Target, an HMA domain-containing protein from Bacteroidota: MKNIVFAVVCLFGVVTSNAQDKNKKMTFEVDGKCDMCKMRIEKAALNVDGVKYAVWDIPTHQLSLIVDEHKTNAMEIKTALVGVGHDTKELKASQEAYDNVHPCCKYRDDNTDDSEKH

Starting design, a 68-residue minibinder: DRIEEYVEEFEEMLEENLGIQPEEYRKWDREILLLQFDNYVKNDAEDKLSKEELRRLKRYFKKVFLGN

Predicted starting complex, target first:
Amino acid sequence: MKNIVFAVVCLFGVVTSNAQDKNKKMTFEVDGKCDMCKMRIEKAALNVDGVKYAVWDIPTHQLSLIVDEHKTNAMEIKTALVGVGHDTKELKASQEAYDNVHPCCKYRDDNTDDSEKH
Amino acid sequence: DRIEEYVEEFEEMLEENLGIQPEEYRKWDREILLLQFDNYVKNDAEDKLSKEELRRLKRYFKKVFLGN
């Protein structure tokens, strides 16, 4: 009766690679506030070779993409986003890149712990 | 026509892969909608069509999505 467990383990080891998915769906959070941020985020993502679609949702801050995995990956896309001043969970934009974001899109300022209280 | 198939594929990817229905994406800002389509074309059509065919494709897309 031990052979049944062994067969389940073998089935668990059979994996077809999807490393060449030309239409890989990705979703991750990108910091931003407004329609101007939406344009910046989507444009930056779409400039990465292999990104076919990029839709950033203002209320949820979720960026949904379809990408060609032969050409790019999530980390390259996140790197492009921080390069134009928009934080992700894993990567943070340099102060210089963030400082170049339009003042009305300063998403970090909403969370200051010693801001004006009154 | 072959250009119609590219527009259909663009729509299928939005609907089936991203779950975005025509009632939503046809209301997108025109600049954003064109940018998304241009990126699809760059990745999936540009190598397969002549410059004239690419211009016809873009014109057809604008007619269908942007109301002429």

The site spans the target's strands, which present Tyr53, Val55 and Ile66, and a helix bearing Met39, Lys43 and Leu46. The binder's first helix lies against the strands, while its third reaches both strands and helix. All structures and outcomes here are computed, with each swap's effect inferred from a model's assessment of the interface rather than measured. Each mutant is built on the best binder so far, the template, and compared with it.

Problem: What do L18I and N43D do together?

Solution: The mutant scores below the template and is dropped. Binder Leu18 originally rests on target Tyr53, Ser64 and Ile66, and binder Asn43 on target Lys52. The model cannot place the mutant reliably, so neither the altered branching nor the added charge can be singled out.

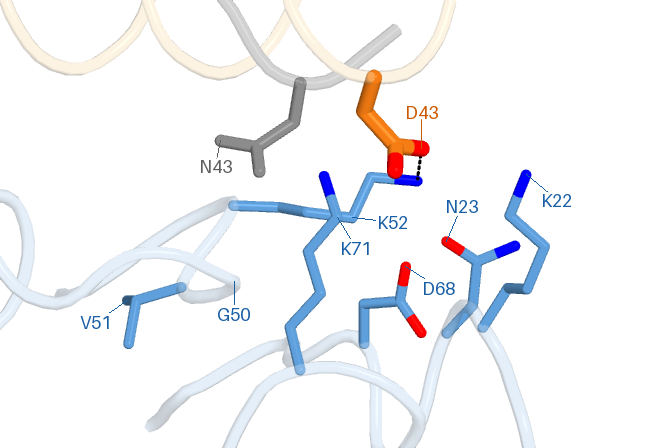
N43D near target Lys52, Asp68 and Lys71, with the old side chain gray, the new one orange and target residues blue. Only one of the repeated predictions is pictured each time, with dashes for its possible hydrogen bonds; only those that persist from model to model count as bonds in the text.

Problem: How about R2I and M13T, both in the first helix?

Solution: Predicted affinity increases, and this becomes the template. Binder position 2 makes no lasting contact either way. The smaller Thr13 keeps methionine's contact with target Tyr53 but gives up Asn23 and Ile66, so the contacts don't explain the gain.

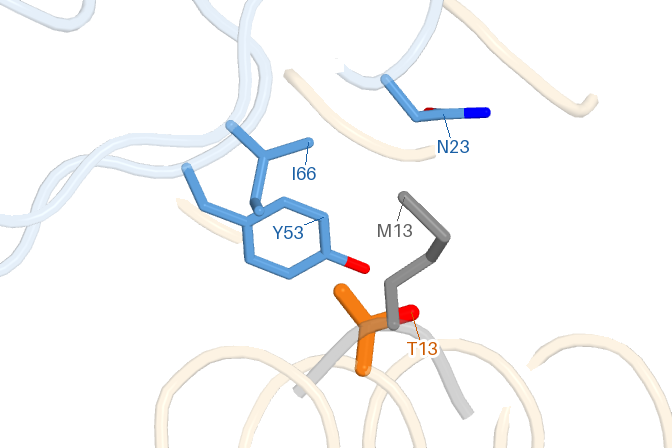
M13T beside target Asn23, Tyr53 and Ile66.

Problem: What happens with two tryptophans, N17W and N43W?

Solution: The mutant scores about level with the template, which stays. Binder Trp17 adds contact with target Ile66, and binder Trp43 spreads beyond target Lys52 to Asp49, Gly50, Val51 and Lys71. Meanwhile, binder Glu31 loses its salt bridge to target Lys43. Touching more residues need not improve a design.

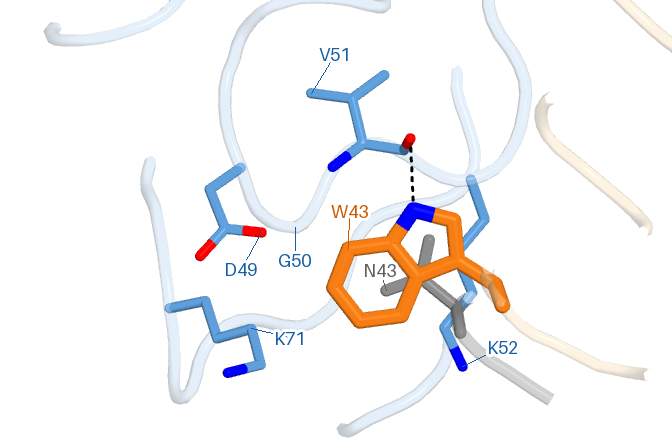
N43W among target Asp49, Gly50, Val51, Lys52 and Lys71.

Problem: Where do L18G and D29N lead?

Solution: By the model, this mutant is less likely to bind, and it is set aside. With no side chain, binder Gly18 gives up leucine's hold on the target strands, while binder Asn29 only grazes target Met39, where aspartate made fuller contact. Lost hydrophobic packing is a plausible cause, though either swap could contribute.

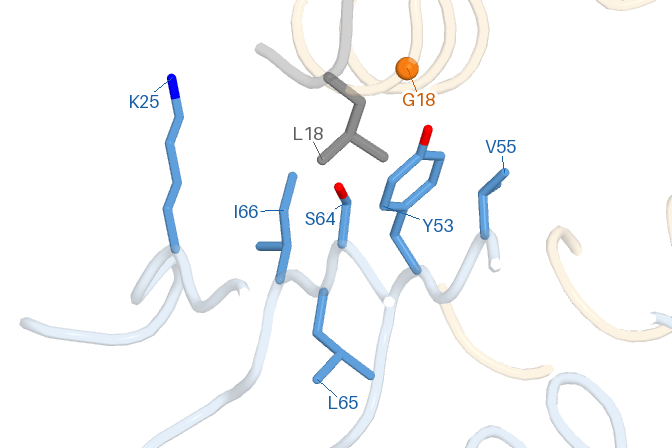
L18G facing target Tyr53, Ser64 and Ile66.

Problem: What does L18F do alone?

Solution: It scores above the template and is carried forward. Binder Phe18 retains target Tyr53, Ser64 and Ile66 and also reaches Val55 and Leu65, while binder Asn17 settles against target Ile66. The broad ring probably covers this largely hydrophobic surface more fully than leucine can.

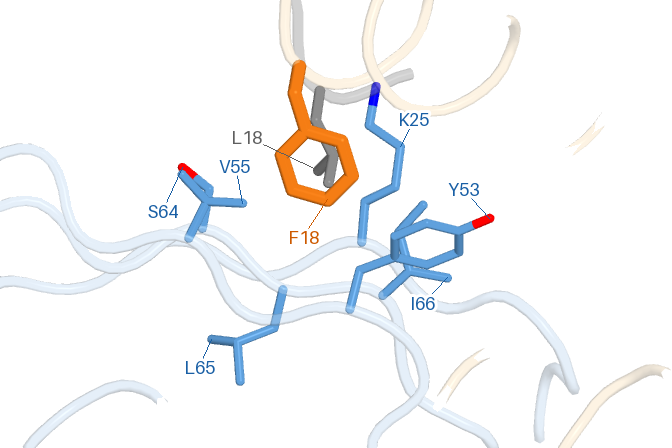
L18F facing target Tyr53, Val55, Ser64, Leu65 and Ile66.

Problem: How does the third helix take L35N and Y40P?

Solution: Predicted affinity falls sharply, so the template stands. Binder Leu35 normally lies against target Lys43 and Leu46, and binder Tyr40 against target Tyr53, but the mutant has no dependable placement. Asparagine removes hydrophobic surface, and proline both removes a ring and tends to disrupt helices. Either could matter.

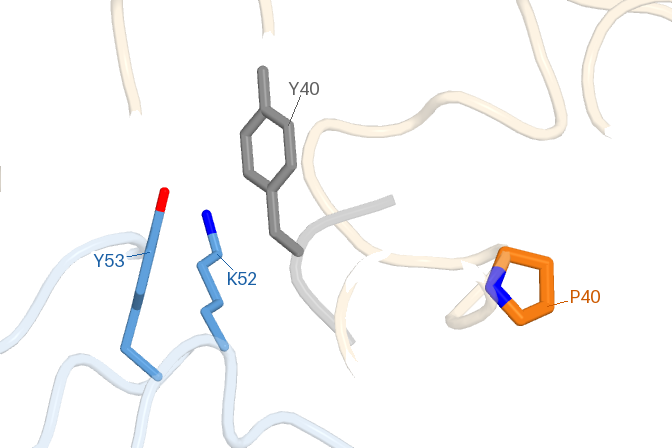
Y40P near target Lys52 and Tyr53, with the mutant overlaid on the template's pose.

Problem: What follows from F10A with N17V?

Solution: The mutant scores far below the template and is discarded. Binder Ala10 makes a backbone hydrogen bond to target Tyr53 but lacks the ring that leaned on it. Binder Val17 keeps target Ile66 and adds Lys25. The missing ring seems the likelier cause, although the swaps aren't tested separately.

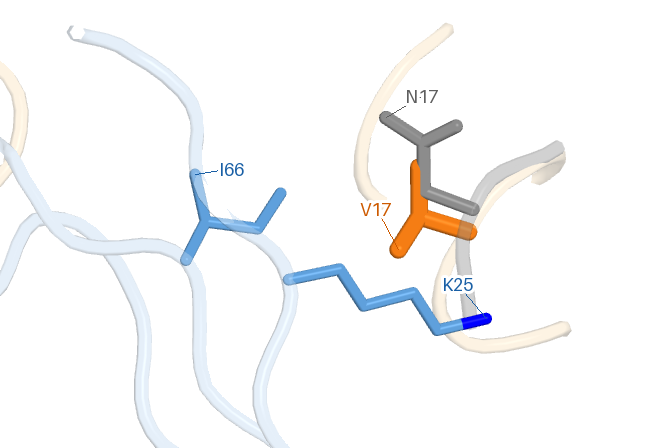
N17V next to target Lys25 and Ile66.

Problem: And F10Y paired with L14D?

Solution: The model finds binding much less likely, and neither swap is kept. Binder Phe10 and Leu14 both press against target Tyr53 in the template, whereas the mutant's position is uncertain. Burying a charged aspartate there would probably be costly, but the new tyrosine hydroxyl may also play a part.

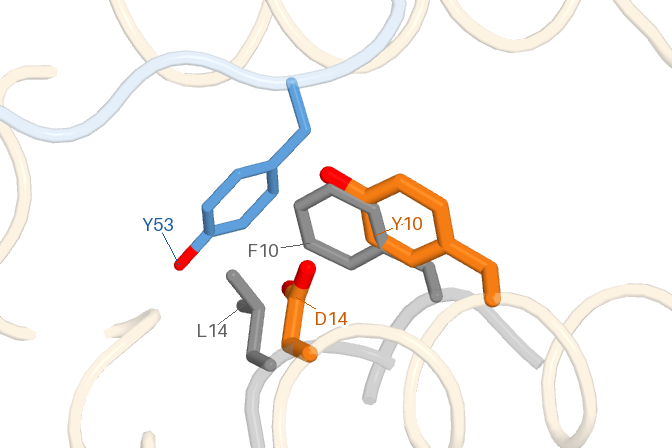
L14D and F10Y around target Tyr53.

Problem: What comes of N17E and Q36M?

Solution: Predicted affinity rises, and both swaps enter the template. Binder Glu17 keeps target Ile66 and forms a salt bridge with Lys25. Binder Met36 stays on target Leu46, trading glutamine's hydrogen bond to the Ala54 backbone for packing against Tyr53. Charge pairing and a flexible hydrophobic chain both seem suited to their surroundings, though nearby contacts also shift and the credit can't be divided.

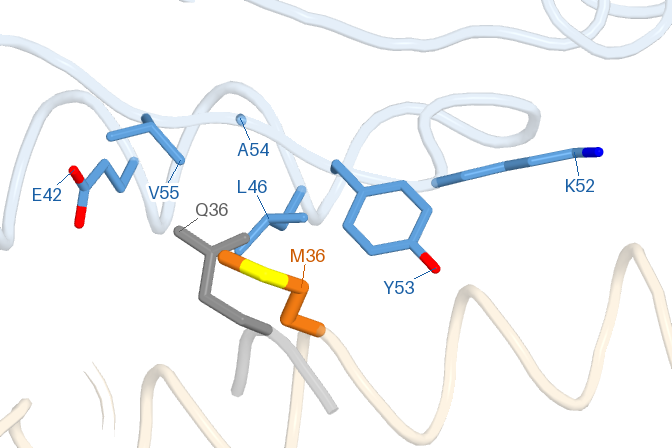
Q36M among target Leu46, Tyr53 and Ala54.

Problem: How do D29I and M36D fare?

Solution: They score far below the template and are left behind. The model gives no trustworthy arrangement to compare with binder Asp29 on target Met39, or binder Met36 on target Leu46 and Tyr53. A short, charged aspartate probably fits poorly between leucine and an aromatic ring, though D29I may share the blame.

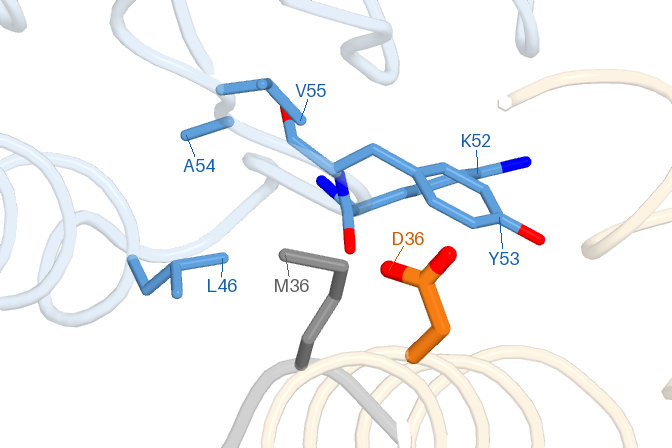
M36D near target Leu46 and Tyr53, superimposed on the template's pose.

Problem: What is the effect of T13I with L14T?

Solution: Predicted affinity decreases, leaving the template in place. Both positions still touch target Tyr53, but binder Phe18 loses target Leu65 and binder Ile20 loses target Val55. The pair may shift how the first helix sits on the strands.

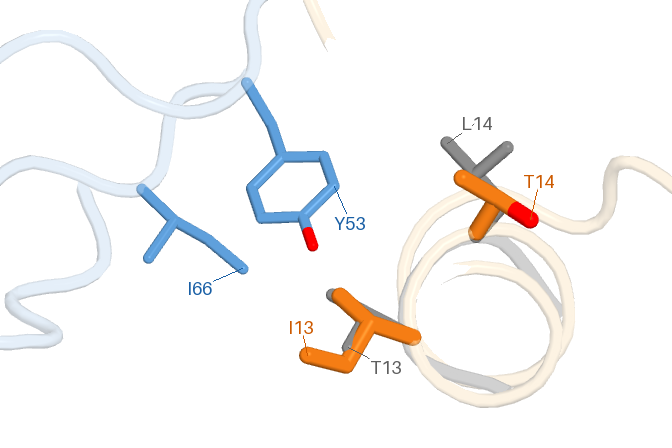
T13I and L14T beside target Tyr53 and Ile66.

Problem: What do two phenylalanines, Y6F and L66F, change?

Solution: This mutant is more likely to bind, by the model, and takes over as the template. Neither binder position has a persistent target contact before or after, so direct contacts offer no explanation. An effect on the binder's own packing is possible.

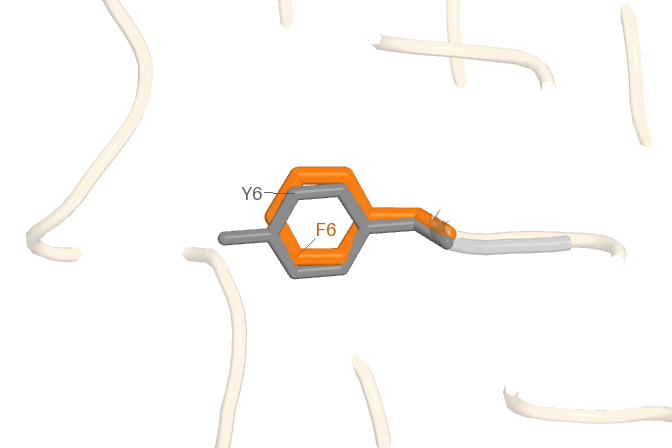
Y6F, with no target residue close enough to draw.

Problem: How does W28V combine with M36F?

Solution: The pair scores below the template and is not retained. Binder Val28 loses tryptophan's contact with target Val55. Binder Phe36 keeps target Leu46 and Tyr53 and adds Ala54, yet binder Phe18, Ile20 and Tyr40 lose target Leu65, Val55 and Tyr53, respectively. A smaller loop residue, a more rigid ring at 36, or both may unsettle the fit.

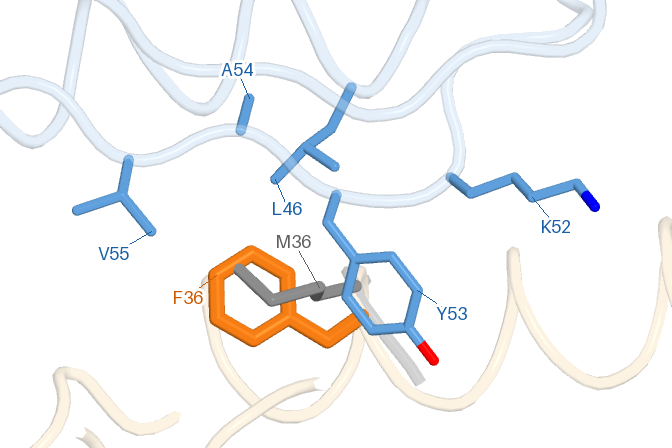
M36F among target Leu46, Tyr53 and Ala54.

Problem: What about the single loop swap K48Y?

Solution: Predicted affinity is essentially unchanged, and the template keeps its lysine. Neither side chain at binder position 48 steadily engages the target, which fits the result.

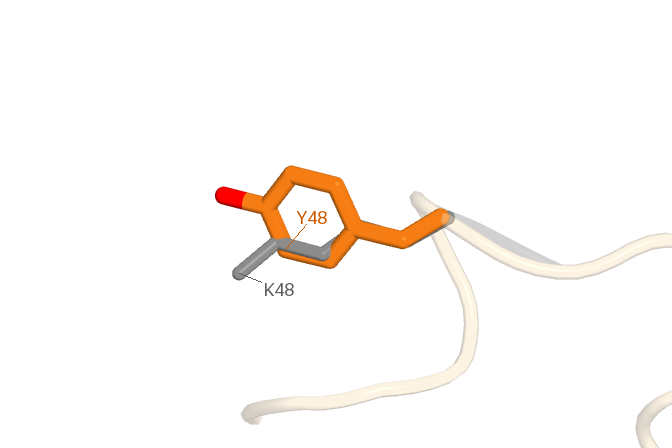
K48Y, with no target residue within drawing range.

Problem: Where do L35H and N43Q leave the design?

Solution: The model rates it about as likely to bind, so neither swap is adopted. Binder His35 leaves target Lys43, keeps Leu46, hydrogen bonds to its backbone and reaches Asn47. Binder Gln43 stays on target Lys52, exchanging a hydrogen bond to Lys71 for contact with Gly50. These trades may roughly cancel.

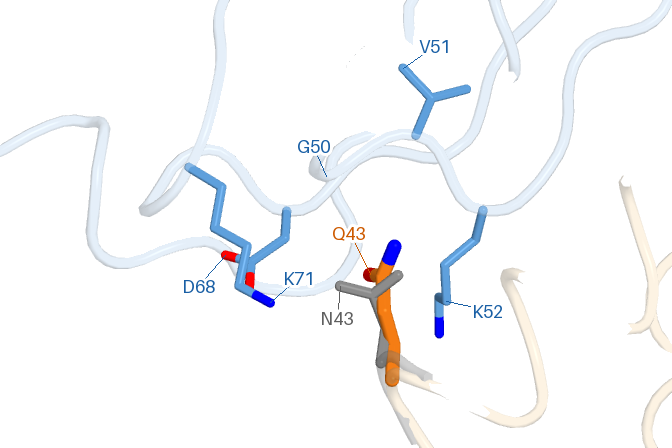
N43Q near target Gly50, Lys52 and Lys71.

Problem: What happens when E9Q and E31Y replace two glutamates?

Solution: The mutant scores on a par with the template, which is retained. Binder position 9 only brushes target Tyr53 in either form. Binder Tyr31 still lies against target Lys43 without glutamate's salt bridge, suggesting that this charge pair is dispensable.

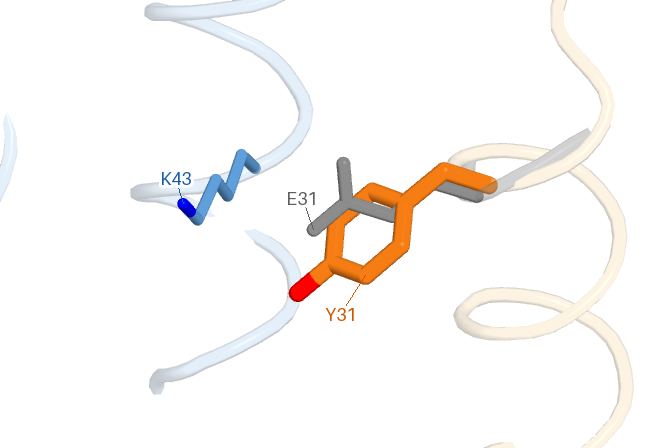
E31Y beside target Lys43.

The best design carries R2I, Y6F, M13T, N17E, L18F, Q36M and L66F. It scores far above the start, and its interface is confidently predicted.

Final sequence: DIIEEFVEEFEETLEEEFGIQPEEYRKWDREILLLMFDNYVKNDAEDKLSKEELRRLKRYFKKVFFGN

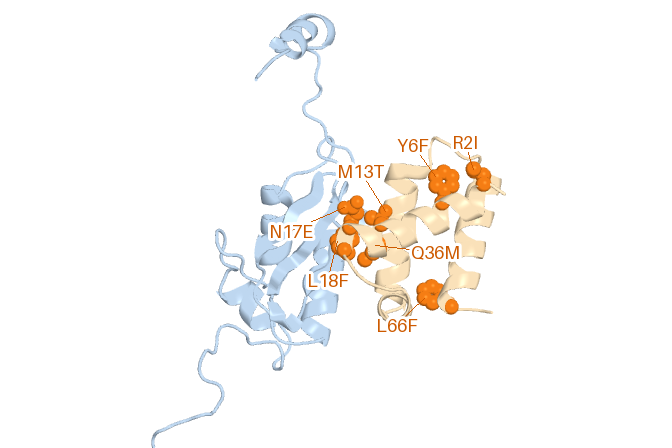
The final complex, with the target pale blue, the binder pale orange and side chains that differ from the start as orange spheres.

What does this target want? The predictions favor hydrophobic cover around target Tyr53, supplied chiefly by binder Phe10, Leu14, Phe18, Met36 and Tyr40. The clearest lesson is an aromatic ring at binder position 18, the only gain traced to a single swap. Around this core, binder Ile20 and Trp28 cover target Val55, while binder Ile32 and Leu35 rest on the target helix.

At the rim, the favored design pairs binder Glu17, Asp44 and Lys42 with target Lys25, Lys52 and Asp49, respectively, and binder Asn39 hydrogen bonds to the target backbone. Binder positions 31 and 43 accept some alternatives without a predicted gain.

The predictions argue against shrinking binder positions 10, 14, 18 or 28, placing aspartate at 14 or 36, and putting proline in the third helix, though each warning comes from paired swaps. They favor a snug hydrophobic center, with flexible methionine at 36 and complementary charges kept to the edge.